User: The target is rare lipoprotein A from Pseudomonadota, possibly a single domain of it: MGLPVSGLASTYSDFFINKMTASGDIYTHAGFTAALLPRERWREVPLGTKLKLTYQGRSVIVKVNDRGAGDGSMARVLDLSRAAYASLTGIPLSAITDKTAGIINLQSIVIVPPNSALGPVSK

The starting binder is this nanobody: EVQLVESGGGLVQPGRSLTLSCAASGSNFSYLALGWYRQAPGKQRELVAAIYRASTDYADSVKGRFTISRDNAKNSIYLQMNSLRPEDTALYYCARIGRSPYDKDYWGQGTQVTVSS

Computed backbone of the complex, before any changes:
Amino acid sequence: MGLPVSGLASTYSDFFINKMTASGDIYTHAGFTAALLPRERWREVPLGTKLKLTYQGRSVIVKVNDRGAGDGSMARVLDLSRAAYASLTGIPLSAITDKTAGIINLQSIVIVPPNSALGPVSK
Amino acid sequence: EVQLVESGGGLVQPGRSLTLSCAASGSNFSYLALGWYRQAPGKQRELVAAIYRASTDYADSVKGRFTISRDNAKNSIYLQMNSLRPEDTALYYCARIGRSPYDKDYWGQGTQVTVSS
Repeated sequence: MGLPVSGLASTYSDFFINKMTASGDIYTHAGFTAALLPRERWREVPLGTKLKLTYQGRSVIVKVNDRGAGDGSMARVLDLSRAAYASLTGIPLSAITDKTAGIINLQSIVIVPPNSALGPVSK
Repeated sequence: EVQLVESGGGLVQPGRSLTLSCAASGSNFSYLALGWYRQAPGKQRELVAAIYRASTDYADSVKGRFTISRDNAKNSIYLQMNSLRPEDTALYYCARIGRSPYDKDYWGQGTQVTVSS
């Protein structure tokens, strides 16, 4: 059971490497994490919540460890770590740059149990 | 939307100090990544200092001389510039640094700092 939510997602820029997220984690491109951007959802999806995200037949489980800035980026629902974005798009992590990163429309966003393993979902 | 207004620029002698201020409007100020950039005539704009949550960054050329700080109660960031040199002469911009490459950075109009005898 999860959120009946789909929506636009982008990814983190290189600027944020090694910066502290809202949860106190250190952001890396290699982690499987996300920021939740709509402020009205922050209380209902606490930091640490795991989500299963689906895009074009691929799924990934991420930990919500950050928040949006609330500064006009409300067209998106999530910003994904680079690795999560790479997993969903099928683009190798090493091939994604700030100049080539795009926006994707997630088909499904579902809350999953806290003990779910992070990362790409095996068949 | 975020609006950014810089102040505090001026003409100063080498070795002196200035403090630049940037007031940000809008909610969630404490969640923004903010920074100071500068552009000298004929040069590319460069990051001088940035602040995001507890993290700060500095260009090598200003480390030890410049300090960025944040006052969430006043929705402001500051750049304390000590031991100013002629090569610090530039138009200084306050900027919001976007989380995603898809975001555009927002810039103020800039405040001029001129360091000369």

How does it sit on the target?

Model: CDR3 makes much of the contact. Its Arg99 forms a salt bridge with target Asp79, while Ser100 and Pro101 lie along target Ser10 to Ser13. CDR2 meets target Phe15, Phe16, Lys19 to Ala22 and Asp66, and CDR1 reaches target Arg39 and Trp42. Numbering is sequential along each chain, with no antibody scheme. All structures and binding changes here are computed predictions, not observations.

User: Is binding preserved, improved, or reduced following R96K+Y106R?

Model: Preserved, by prediction. Both CDR3 positions are peripheral: Arg96 grazes target Ala69 and Asp71, and Tyr106 has no lasting contact. The new positive side chains only brush target Asp71, forming no salt bridge. The starting design remains the template, the best so far, on which each variant is built.

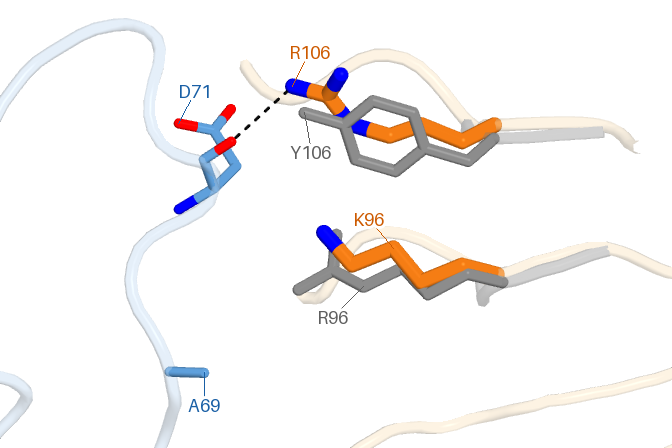
R96K+Y106R near target Ala69 and Asp71, with old side chains gray, new ones orange and target residues blue. Dashes in these pictures mark polar contacts in a single prediction; the text goes by what most predictions agree on, which may be fewer bonds.

User: Indicate whether A33V raises, lowers, or preserves binding.

Model: It lowers predicted binding. In CDR1, Ala33 rests against target Phe16. Valine also reaches target Phe15, but binder Tyr52 and Arg53 lose contact with target Lys19 and Thr21, respectively. The extra bulk may displace CDR2. Alanine stays.

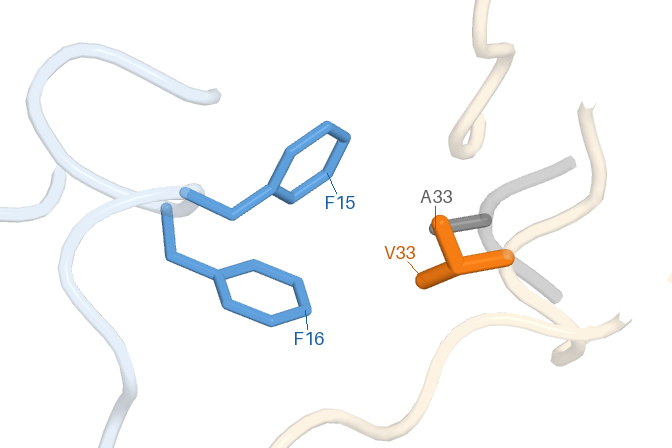
A33V beside target Phe15 and Phe16.

User: Predict the consequence of R53G for target engagement.

Model: Probably no change. Glycine gives up this CDR2 arginine's salt bridge to target Asp66 and its contacts along target Met20 to Ala22. Binder Ser55 takes over the hydrogen bond to the Met20 backbone and binder Leu32 meets target Ala69, which may compensate. The template keeps Arg53.

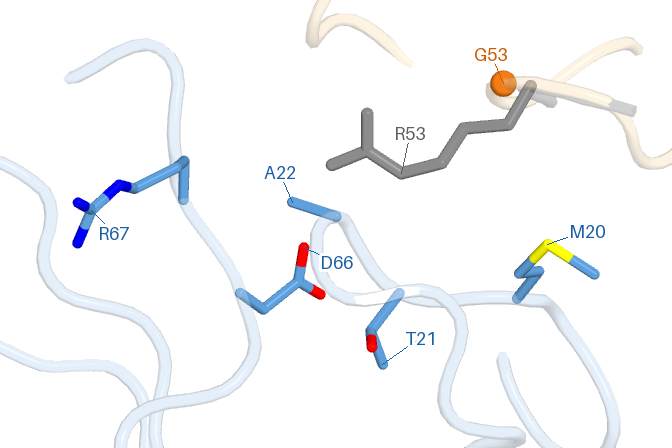
R53G with target Met20, Thr21, Ala22 and Asp66.

User: Is it true, as my colleague thinks, that Y102I binds more poorly than the template?

Model: No, it is predicted to bind more strongly. Tyr102 in CDR3 leans only on target Ile103, whereas isoleucine also reaches target Ser10 and Gly102. A compact, branched hydrophobic side chain seems to fit here better than a flat ring. Y102I joins the template.

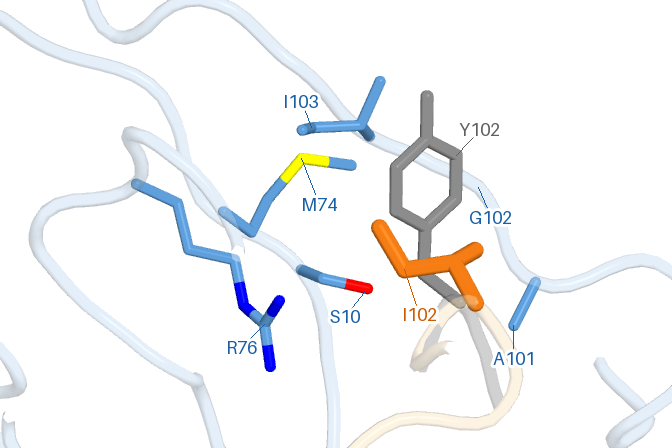
Y102I among target Ser10, Gly102 and Ile103.

User: Does Y52N strengthen the binder's hold?

Model: No, modelled binding gets weaker. In the template, Tyr52 of CDR2 lies against target Phe16 and hydrogen-bonds to target Asp66. Asparagine trades both for a bond to the target's Met20 backbone, apparently too little to replace the ring. Tyrosine stays.

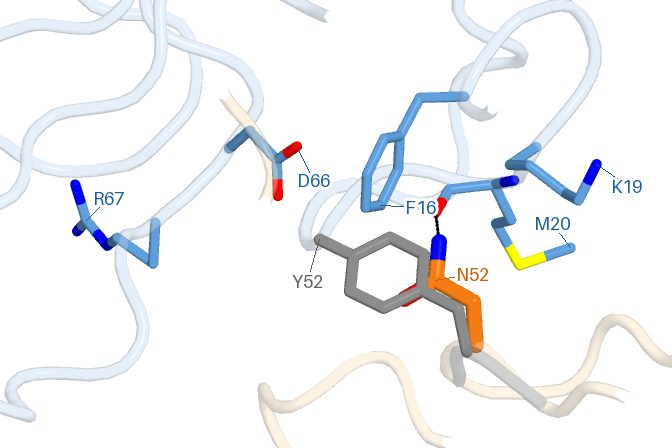
Y52N with target Phe16, Met20 and Asp66.

User: Is binding preserved, improved, or reduced following Y52N+S55N?

Model: Reduced, the prediction says. Binder Asn55 touches target Lys19 and bonds to the Met20 backbone just as serine does, while binder Asn52 only skims the surface. The missing tyrosine is again the likely cost, and neither change is kept.

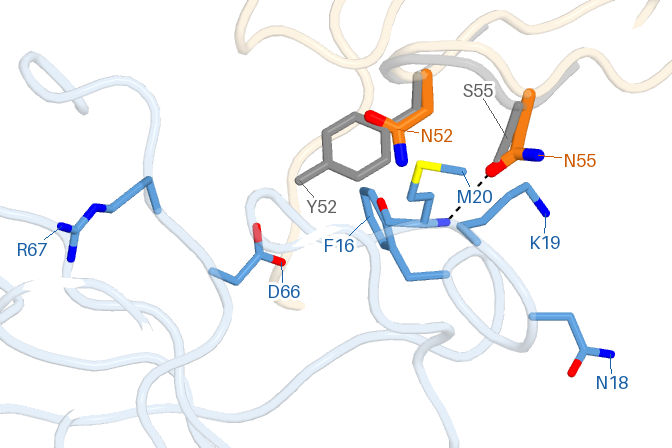
Y52N+S55N near target Phe16, Lys19, Met20 and Asp66.

User: Indicate whether L32A+S55N+G98A raises, lowers, or preserves binding.

Model: It raises computed binding. Binder Asn55 retains serine's contacts and also nestles against target Met20. Position 32 in CDR1 still just grazes target Ala69, as position 98 in CDR3 does target Ser13 and Phe16. No single change can take the credit, and all three enter the template.

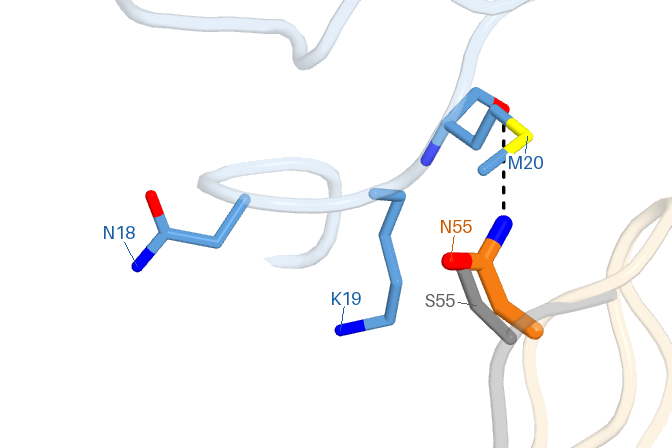
S55N beside target Asn18, Lys19 and Met20.

User: Predict the consequence of A98S+D103T for engagement.

Model: Probably weaker engagement. Asp103 in CDR3 forms a salt bridge with target Arg76, which threonine reduces to a hydrogen bond. Binder position 98 stays marginal either way. Losing the charge pair is a plausible cause, though it is not isolated. The template stands.

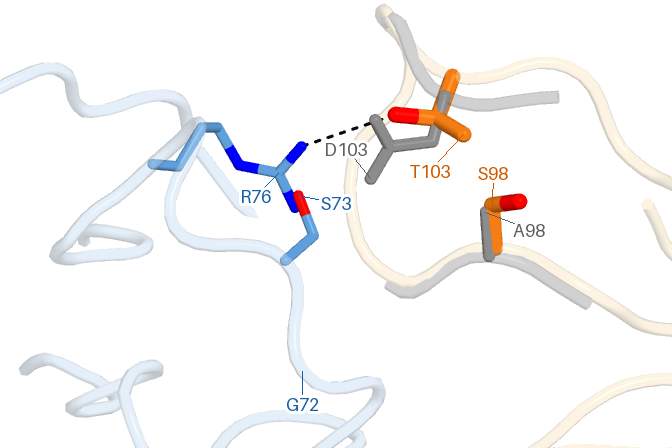
A98S+D103T, with target Ser73 and Arg76.

User: My colleague thinks N28S+N55V binds more poorly than the template. Is that true?

Model: Yes, the prediction agrees. Asn28 in CDR1 sits against target Ala69 and Gly70, while the shorter serine hardly reaches Ala69. Binder Val55 still meets target Met20 but loses the bond to its backbone and the contact with neighbouring Lys19. Either change could be responsible, and both asparagines stay.

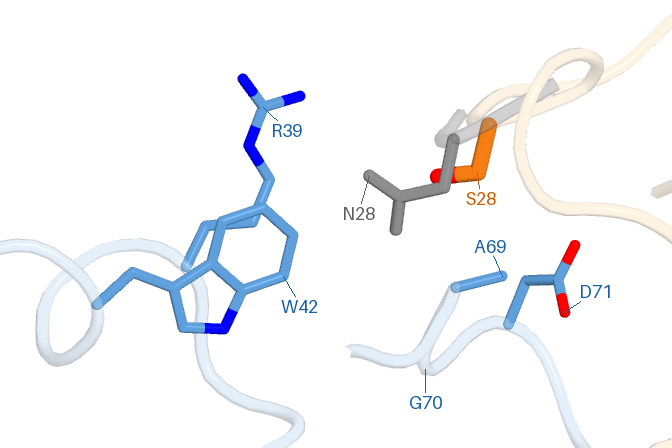
N28S near target Ala69 and Gly70.

User: Does L34M+D57Y strengthen the hold on the target?

Model: Yes, it is predicted to. Asp57 in CDR2 has a salt bridge with target Lys19. Tyrosine gives that up but still lies along the lysine and adds a hydrogen bond to the target's Met20 backbone. Binder Leu47 and Ala50 also gain contact with target Phe15. Position 34 in CDR1 has no lasting target contact either way, though it could act indirectly. Both changes are carried forward.

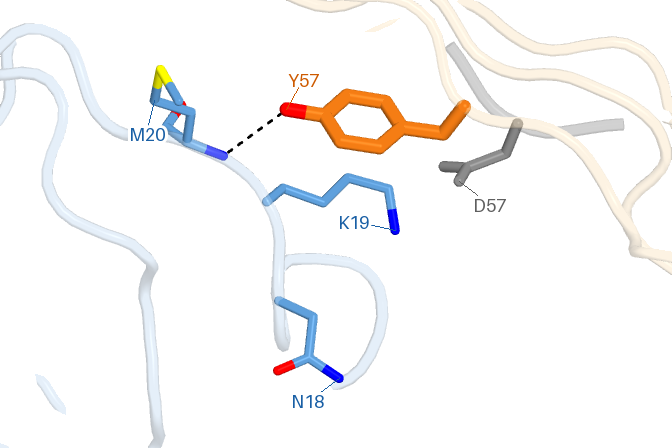
D57Y beside target Asn18, Lys19 and Met20.

User: Is binding preserved, improved, or reduced following Y57S+A98G?

Model: Reduced, as modelled. Binder Ser57 scarcely reaches target Lys19 and lacks tyrosine's bond to the Met20 backbone. Binder position 98 makes only glancing contacts either way, so the lost ring is the likelier cause, although glycine could loosen the loop. The template is unchanged.

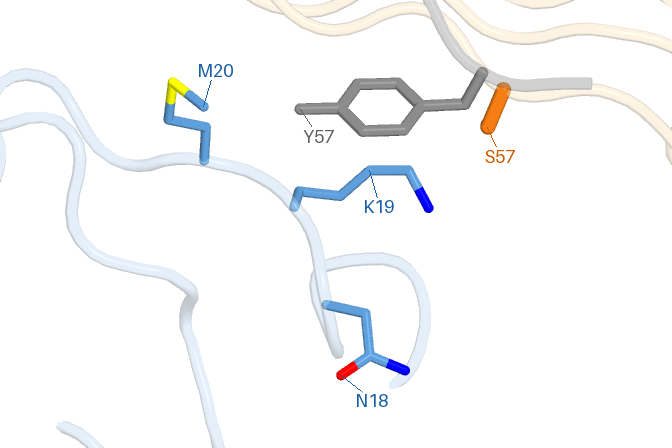
Y57S with target Asn18, Lys19 and Met20.

User: Indicate whether Y31D raises, lowers, or preserves binding.

Model: It lowers predicted binding sharply. Tyr31 in CDR1 both rests against target Arg39 and hydrogen-bonds to it. Aspartate, despite its complementary charge, settles by target Gly68 and Ala69 instead. Binder Tyr57 also loses its contacts with target Lys19 and Met20, suggesting that Tyr31 helps position the whole nanobody. It stays.

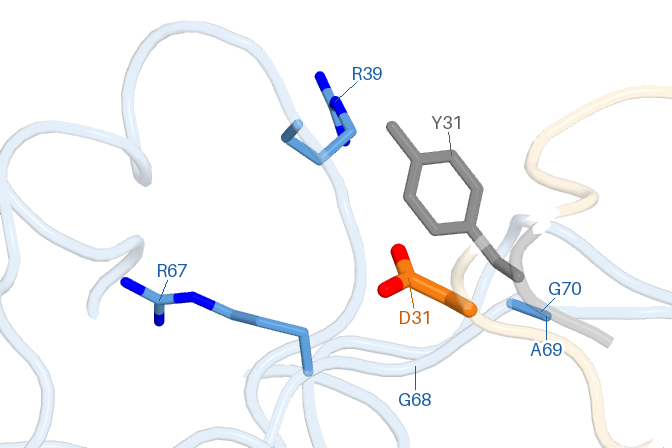
Y31D with target Arg39, Gly68 and Ala69.

User: Predict the consequence of Y57D for engagement.

Model: Probably weaker engagement. Aspartate restores the salt bridge with target Lys19 but forfeits the ring's snug fit there and the bond to the target's Met20 backbone. Since binder Met34 remains, this reversal indicates that Tyr57 contributes in its own right. The template keeps it.

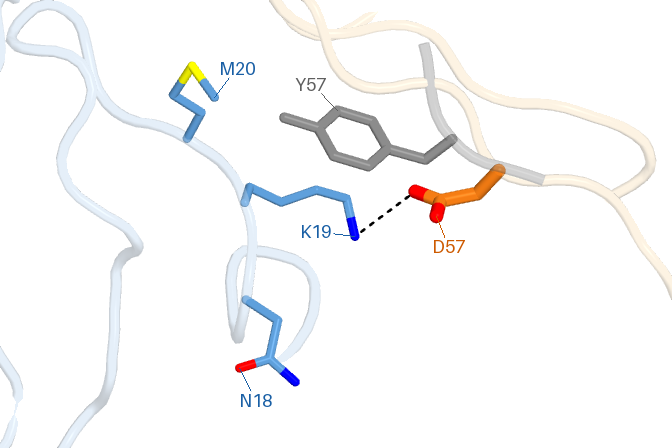
Y57D next to target Asn18, Lys19 and Met20.

User: Is it true, as my colleague suspects, that S30E+A33V+Y52N binds more poorly than the template?

Model: Yes, weaker binding is expected. In the binder, position 30 stays off the target, Val33 touches target Phe16 as alanine does, and Asn52 bonds to target Asp66 and the Met20 backbone but leaves Phe16. Binder Arg53 loses its salt bridge too. A33V and Y52N each fare worse alone, so both may contribute. Nothing is kept.

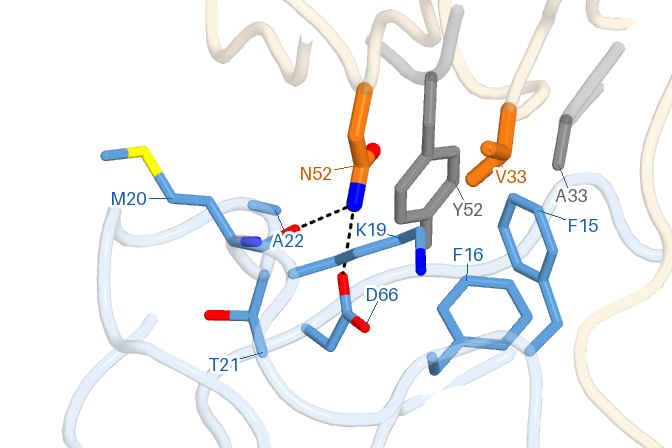
A33V+Y52N near target Phe16, Met20 and Asp66.

User: Does S30E+Y57D+D105N strengthen the binder's hold?

Model: No, computed binding weakens. Binder positions 30 and 105 have no lasting target contact before or after. Binder Asp57 again offers only a salt bridge to target Lys19 in place of tyrosine's contacts, which may be enough to explain the result. The template stands.

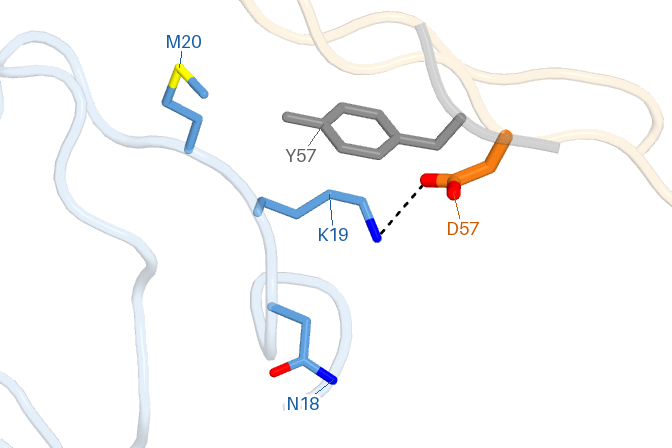
Y57D alongside target Asn18, Lys19 and Met20.

User: Is binding preserved, improved, or reduced following R53H+P101F+D103R?

Model: Greatly reduced, by prediction. Binder His53 has a hydrogen bond to target Asp66 where arginine has a salt bridge. In CDR3, Phe101 abandons proline's seat along target Thr11 to Ser13 and lies by target Ala101 to Ile103. Binder Arg103 reverses the charge and loses the pairing with target Arg76. Since R53G is tolerated in the starting design, the CDR3 changes are the likelier causes, but neither is isolated. None is kept.

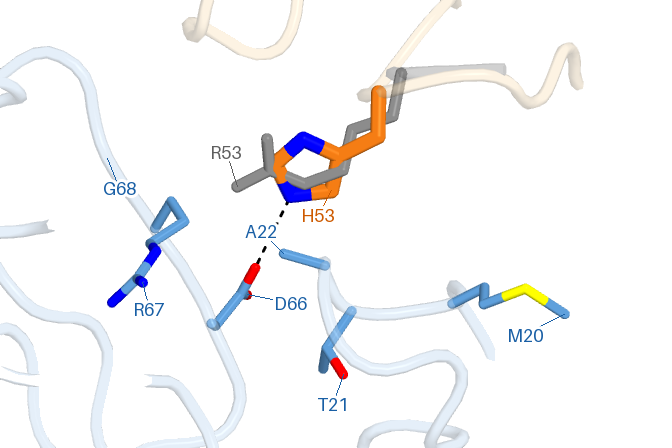
R53H with target Thr21, Ala22, Asp66 and Arg67.

User: Which design is best overall?

Model: The one carrying L32A+L34M+S55N+D57Y+G98A+Y102I, which is predicted to bind far better than the start, with a confidently modelled interface: EVQLVESGGGLVQPGRSLTLSCAASGSNFSYAAMGWYRQAPGKQRELVAAIYRANTYYADSVKGRFTISRDNAKNSIYLQMNSLRPEDTALYYCARIARSPIDKDYWGQGTQVTVSS

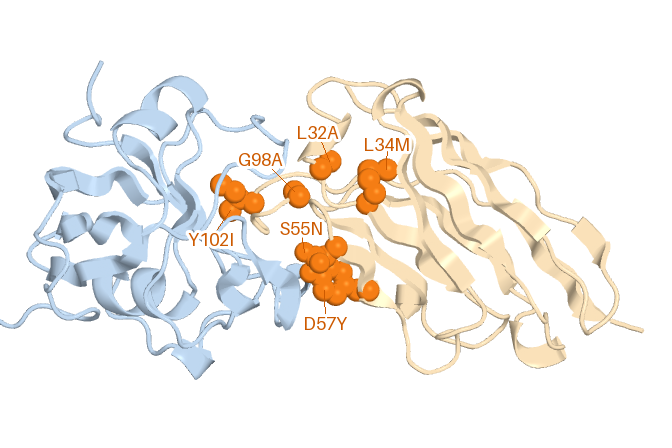
The final complex, with the target pale blue, the binder pale orange and side chains that differ from the start as orange spheres.

User: What does this target want from a binder?

Model: The predictions favor tyrosines that combine ring contact with a hydrogen bond: binder Tyr31 at target Arg39, Tyr52 at target Phe16 and Asp66, and Tyr57 at target Lys19 and Met20. They also favor a small residue at binder position 33 and a branched hydrophobic one at 102.

Support for binder Asn28, Asn55, Pro101 and an acidic residue at 103, facing target Arg76, comes only from combined changes. Binder Arg99 and Ser100 are never varied but look central, the arginine pairing with target Asp66 and Asp79 and the serine bonding to target Ser10 and Thr11.

The predictions argue against replacing those tyrosines with short polar side chains, even when the charge looks complementary, and against valine at binder position 33. Less certainly, they disfavor a bulky ring at binder position 101 and a positive charge at 103.